User: The target is glycine--tRNA ligase from a Desulfobacterales bacterium, possibly just one domain of it: MADTDLLFKFFDSYEAEAKRVTGEGLILPAYDYVLKCSHTFNVLDARGAISVTERTGFISRVRNLARLVAQGYLKQREEMDYPLKSKAAACEKE

The starting binder is a nanobody: QVQLQESGGGLVQAGGSLRLSCAVSGSNVSDIIGGWYRQAPGKQREFVASIFEGGTEMYRDSVKGRFTISRDNAKNTVYLQMNSLKPEDTAVYYCNALVFSDGPGPYVRNYWGQGTQVTVSS

Predicted starting complex, target first:
Amino acid sequence: MADTDLLFKFFDSYEAEAKRVTGEGLILPAYDYVLKCSHTFNVLDARGAISVTERTGFISRVRNLARLVAQGYLKQREEMDYPLKSKAAACEKE
Amino acid sequence: QVQLQESGGGLVQAGGSLRLSCAVSGSNVSDIIGGWYRQAPGKQREFVASIFEGGTEMYRDSVKGRFTISRDNAKNTVYLQMNSLKPEDTAVYYCNALVFSDGPGPYVRNYWGQGTQVTVSS
């Protein structure tokens, strides 16, 4: 059985990788990391390693990762379908 | 607490269509990330499609344009419409649900169905 301290580090690493690869447009690998976060959280929760007050925070972190992946996918599709529009929009924000 | 039941698999010729259904109980289909994965013999389970809480549909590149994921709130069901099927699509298809803050426990659970076989003959 993996140590609970190690599992918390895995969760943090998977979360970081999900964010990093989403930013790189690697959306399916990003979603894999979201699911790894979910699994790691479930294992920690099943072992009683997560307090009631901590649980809500972990749930929010996983949900936010999923939202980032969905947003990253939409952005990727928009850039593939409308590259001139995406370029113009980026210039306006500057 | 959440249960997923797939149906709609079968044998179809290349170029044909199938619609897979995933009946969800124990949570509302509008409140989950519903999805489909598939696994061919000797291969790892691979992502096919998901529909996110906000309605965003995400697809594996090899099925985009041929497959459509959707949900029906009245029937509490997630669907995968598979058109222009190829022999490479042959696999066991698994319904998946990522559920947030359901029922008596505020937690994240990743639920799986038992799978339905899809076989595409050339």

With both chains numbered sequentially, rather than by an antibody scheme, where do they meet?

Model: On a helical face of the target. The binder's CDR2 covers target Y31, A70 and Y73 and forms a salt bridge with R63. CDR3 lies against target F41, N42, I59 and V62, while framework residues reach L28 and L35. All structures and outcomes here come from computation, not from measurement.

User: What does Y59->S do in the first round?

Model: It is predicted to be harmless, with no real gain. Tyrosine and serine at this CDR2 position both only graze target Y73, so the ring probably contributes little. The starting design remains the running best.

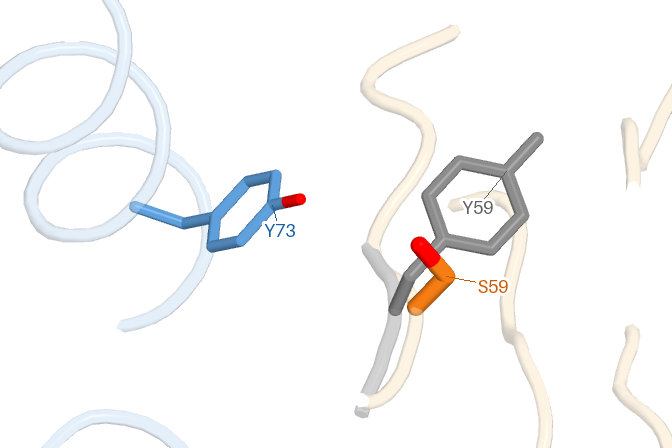
Binder Y59->S beside target Y73, with the old side chain gray, the new one orange and target residues blue. Throughout, dashed lines are the polar contacts of just the one model drawn; the description keeps to bonds found in a majority of the models.

User: What about F52->L with V108->S?

Model: The pair comes out behind in the prediction and is dropped. In CDR2, F52 rests on target Y31, A66 and A70, whereas leucine reaches only A70. In CDR3, serine gives up valine's packing on target F41, I59 and V62 and the backbone hydrogen bond to N42. Both smaller side chains cover less nonpolar surface, and either could be responsible.

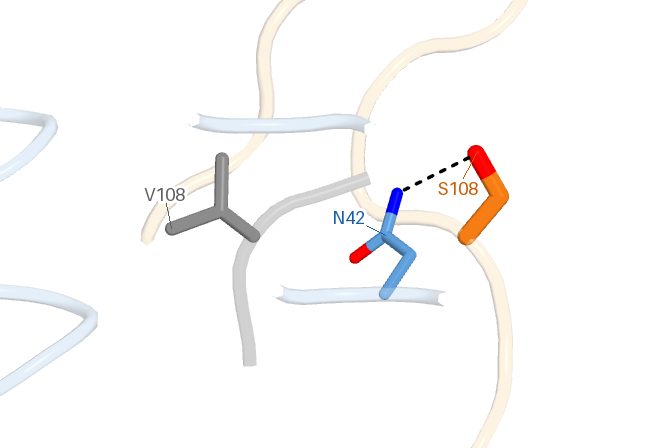
V108->S near target N42, with the old binder superimposed on the new pose.

User: And L98->R?

Model: It is computed to be strongly unfavorable, so L98 stays. This CDR3 leucine sits against target L35. Arginine keeps that contact and adds packing and a hydrogen bond to target Y31, so the contacts alone don't explain the loss. Partly burying a charge may cost more than the bond repays.

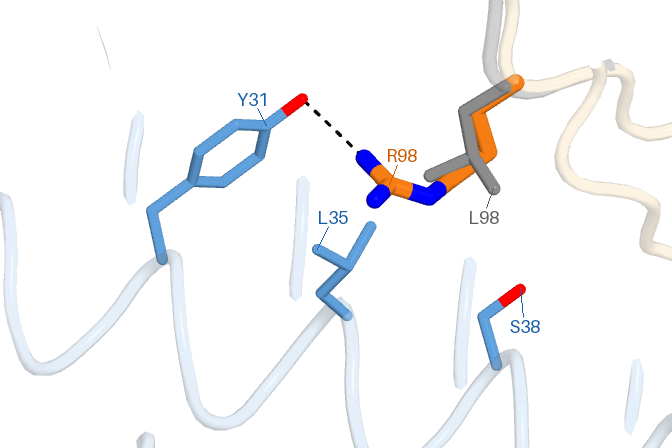
L98->R among target Y31, L35 and S38.

User: How do M58->L and Y107->W fare?

Model: The modelled interface deteriorates sharply, and neither is kept. In the running best, M58 of CDR2 touches target L28, Y31 and Y73, and Y107 of CDR3 meets F41, R55 and I59. The variant cannot be placed reliably, so its contacts are unknown. A branched leucine or a bulkier ring may fit poorly.

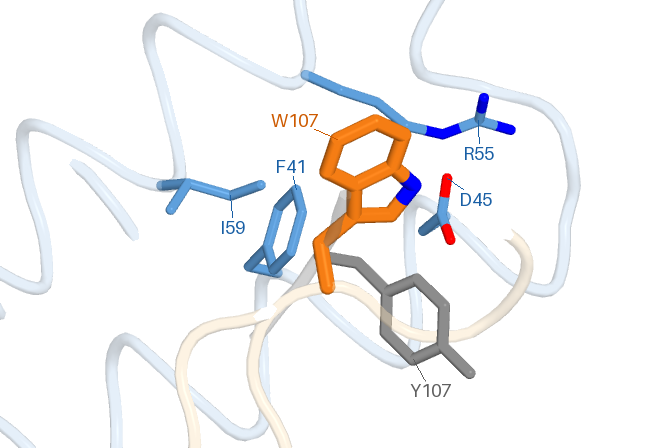
Y107->W with target F41, D45, R55 and I59.

User: What happens with I33->W and F100->A?

Model: They come out far behind in the prediction and are discarded. I33 in CDR1 only brushes target Y31 and A66, while F100 in CDR3 lies on V62 and R63. No dependable pose emerges afterward. Crowding by tryptophan and loss of the phenyl ring are both plausible causes.

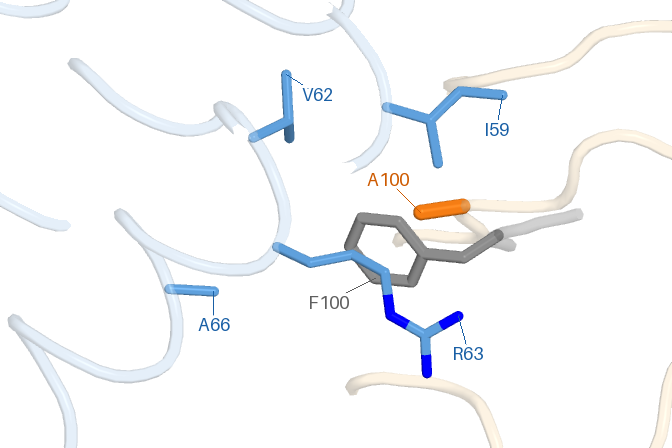
F100->A with target I59, V62, R63 and A66.

User: And F52->K by itself?

Model: It is predicted to be very harmful, so F52 stays. The ring covers target Y31, A66 and A70, and with lysine the binder has no convincing placement. This lone substitution suggests that a patch of tyrosine and alanines suits a broad nonpolar ring much better than a flexible, charged chain.

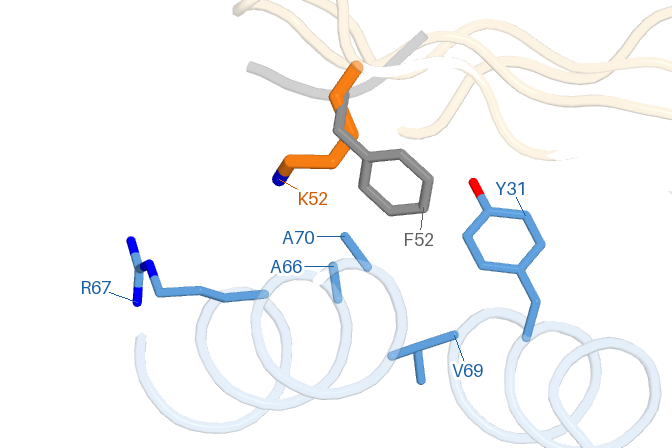
F52->K facing target Y31, A66, R67, V69 and A70.

User: What about F100->G with P106->V?

Model: This CDR3 pair is computed to be highly unfavorable and is set aside. Glycine removes the ring lying on target V62 and R63, while P106 has no consistent contact to lose. The new pose is uncertain. Adding glycine and removing proline could also loosen the loop.

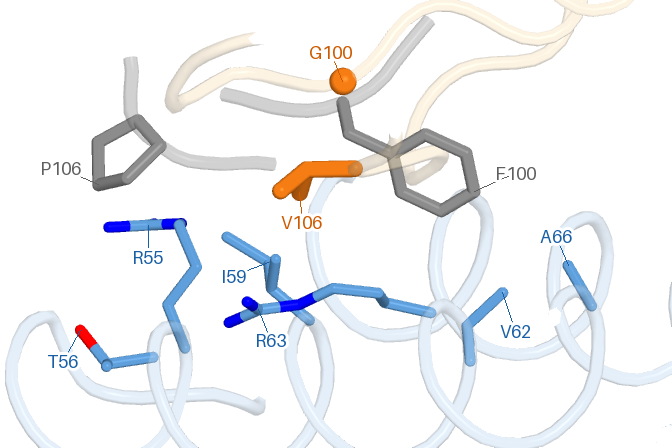
F100->G and P106->V near target R55, I59, V62 and R63.

User: How does a round with F52->P and T56->Y go?

Model: The modelled interface deteriorates badly, leaving the running best unchanged. Proline removes the ring over target Y31 and may distort CDR2, while tyrosine adds bulk where T56 meets target A70 and L74. The variant has no trustworthy pose, and the two effects cannot be separated.

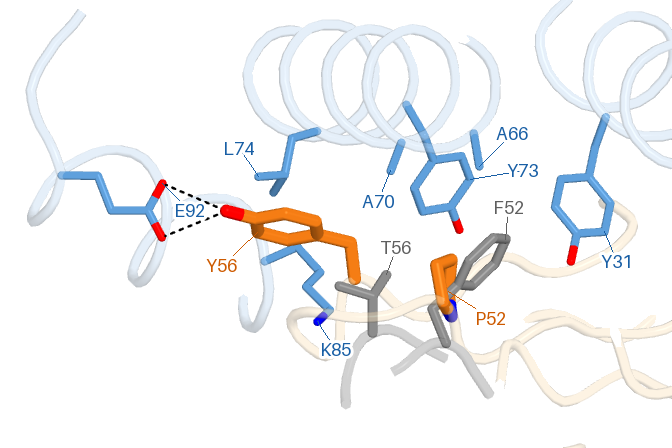
F52->P and T56->Y near target Y31, A66, A70, Y73 and L74.

User: What does V108->T do?

Model: It comes out ahead in the prediction and enters the running best. Threonine retains packing on target F41 and V62 and the backbone hydrogen bond to N42, though the I59 contact drops away. No new contact explains the gain. Possibly a valine-like shape bearing a hydroxyl suits a spot bordered by the target's polar S38 and N42.

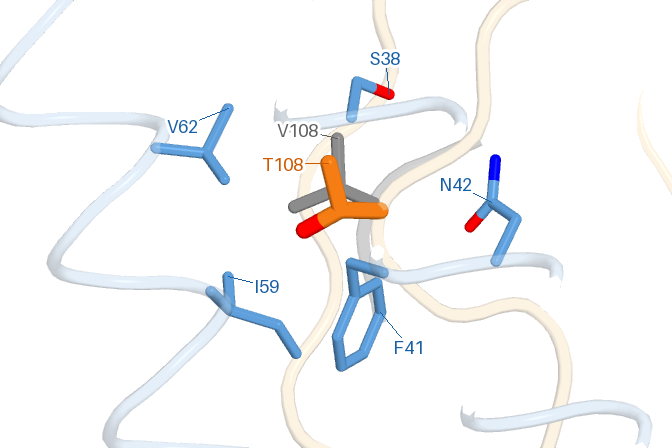
V108->T among target S38, F41, N42, I59 and V62.

User: And M58->I with F100->Y?

Model: Together they are predicted to be very harmful, and both are dropped. Isoleucine keeps target Y73 but trades L28 and Y31 for I27. Tyrosine still covers target V62 and R63 but misses I59, which F100 reaches in the running best. Binder Y59 also loses a backbone hydrogen bond to target Y73. Even conservative substitutions seem able to disturb the fit.

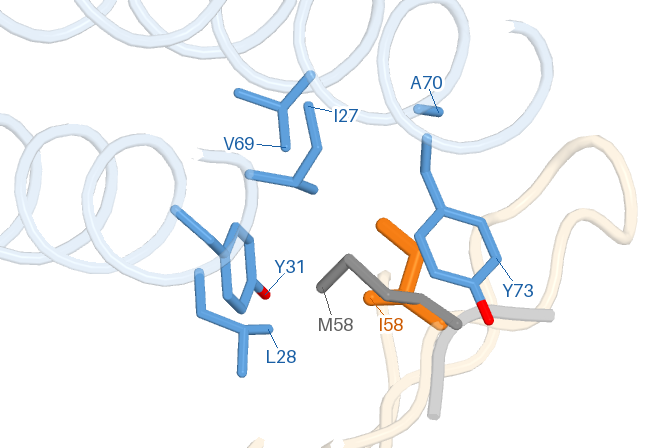
M58->I near target I27, L28, Y31 and Y73.

User: What about S50->L with G54->E?

Model: The modelled interface improves, and both CDR2 substitutions are carried forward. Leucine packs against target Y31, which serine only skims, and glutamate lightly touches target R67 and A70, where glycine has no stable contact. Around target Y31, binder I33 gains contact as F47 and M58 lose it. Better nonpolar coverage or an acid near R67 could help, but neither is tested alone.

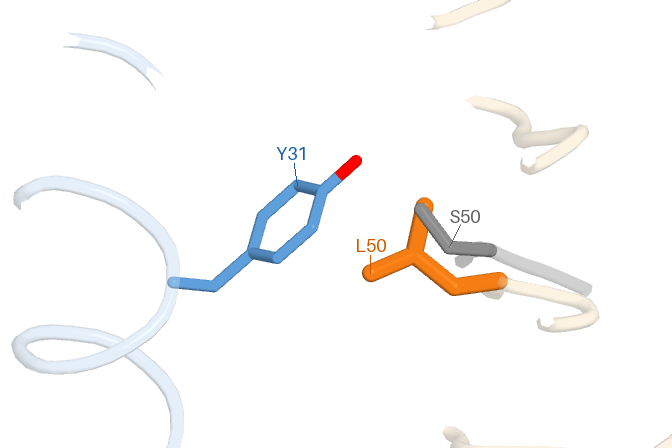
S50->L beside target Y31.

User: How do E53->R and T56->K fare?

Model: They fall far behind in the prediction and are not kept. E53 in CDR2 forms the salt bridge with target R63, and T56 rests on target A70 and L74. The variant finds no reliable pose. Arginine may repel R63, and lysine brings charge to a nonpolar patch.

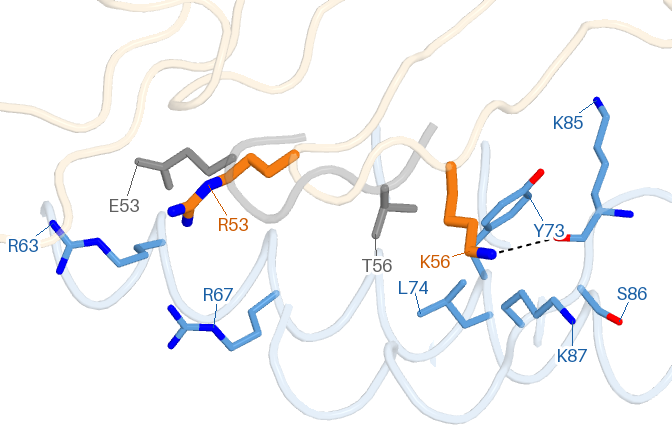
E53->R and T56->K near target R63, R67, Y73 and L74.

User: And M58->S with Y107->R?

Model: The combination is computed to be strongly unfavorable, so the running best stands. Serine keeps target Y73 but loses methionine's contacts with I27 and L28. Arginine gains a salt bridge to target D45, yet gives up tyrosine's I59 packing and hydrogen bond to R55, and puts its positive charge beside R55. Those costs appear to outweigh the new bridge.

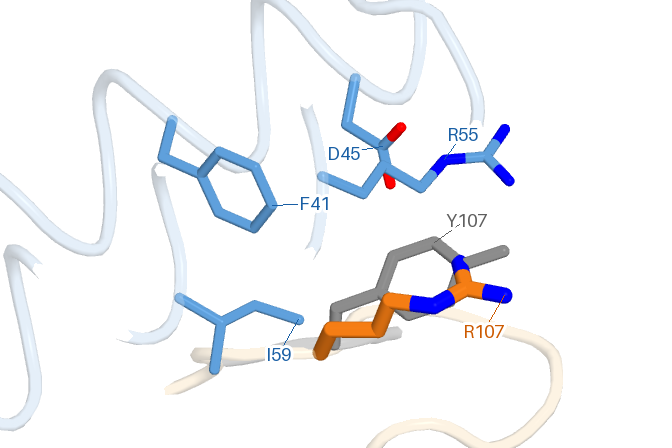
Y107->R among target F41, D45, R55 and I59.

User: What happens with Y107->V and T108->Y?

Model: The modelled interface deteriorates greatly, and the pair is discarded. Valine holds target F41 and I59 but loses D45 and R55. In the running best, T108 now hydrogen-bonds to target S38 and N42 and packs against F41 and I59, whereas tyrosine there meets only V62. Its ring may be too large to let the loop sit close.

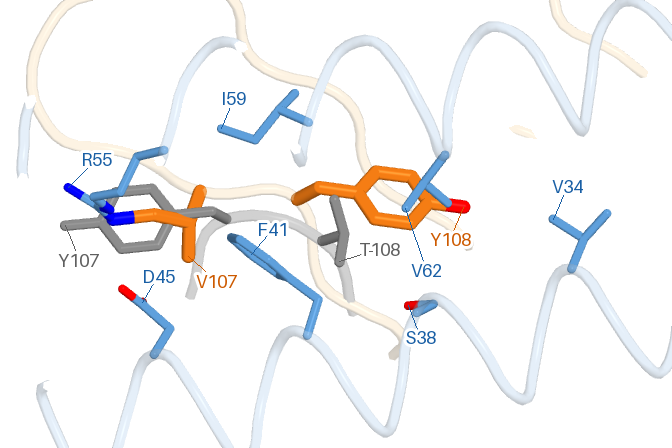
Y107->V and T108->Y near target S38, F41, D45, R55, I59 and V62.

User: What about T56->V with G105->N?

Model: This pair is predicted to be helpful and joins the running best. Valine keeps target A70 and L74 and adds Y73, plausibly because a methyl suits that nonpolar patch better than a hydroxyl. In CDR3, asparagine grazes target R55, where glycine has no lasting contact. Binder P106 gains target I59, while T108 loses its side-chain hydrogen bond to N42. Either substitution may supply the gain.

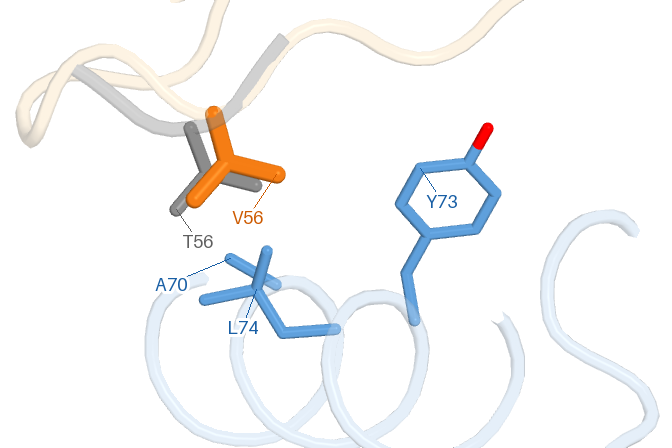
T56->V against target A70, Y73 and L74.

User: And F100->Q with Y107->D?

Model: They come out far behind in the prediction, and neither is adopted. Glutamine stays on target R63, adding a backbone hydrogen bond, but loses V62. Y107 by now only brushes target I59, as does aspartate. The binder shifts, F52 leaves target Y31 and V69, and E53 loses its salt bridge to R63. A more polar CDR3 may unsettle contacts well beyond that loop.

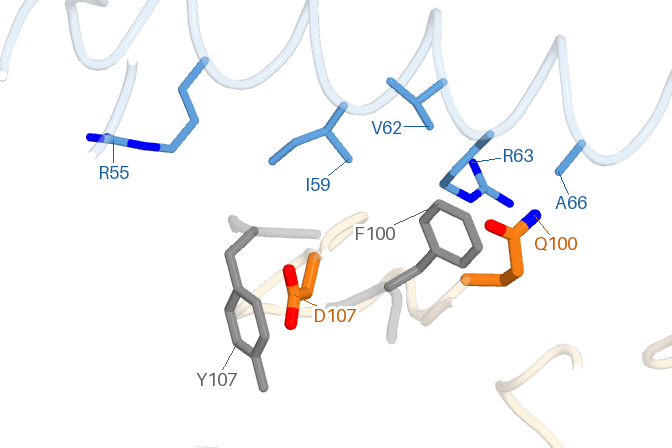
F100->Q and Y107->D near target R55, I59, V62 and R63.

User: Which design is best overall?

Model: The one carrying S50->L, G54->E, T56->V, G105->N and V108->T. It comes out far ahead of the start in the prediction, with a confidently modelled interface.

Its sequence is: QVQLQESGGGLVQAGGSLRLSCAVSGSNVSDIIGGWYRQAPGKQREFVALIFEEGVEMYRDSVKGRFTISRDNAKNTVYLQMNSLKPEDTAVYYCNALVFSDGPNPYTRNYWGQGTQVTVSS

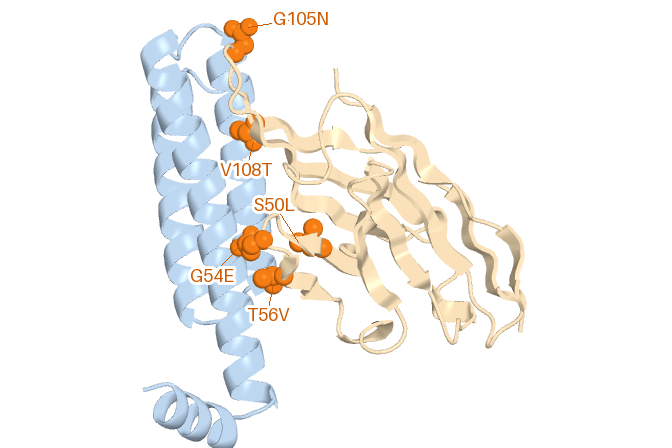
The whole final complex, with the target pale blue, the binder pale orange and side chains that differ from the start as orange spheres.

User: What does this target want from a binder?

Model: The predictions favor nonpolar coverage from CDR2: L50 and F52 on target Y31, V56 on A70, Y73 and L74, and M58 on I27, L28 and Y73. In CDR3 they favor leucine at 98 against target L35, phenylalanine at 100 over V62 and R63, and a compact threonine at 108 by F41, its backbone bonded to N42. The binder's acidic E53 and D102 pair with target R63.

They most clearly disfavor positive charge at binder positions 52 and 98, where single substitutions isolate the effect. Paired substitutions suggest, less directly, keeping M58, F100 and Y107, avoiding positive charge at 53 and 56, and neither shrinking nor enlarging residue 108. An added hydrogen bond or salt bridge does not by itself ensure a better predicted interface.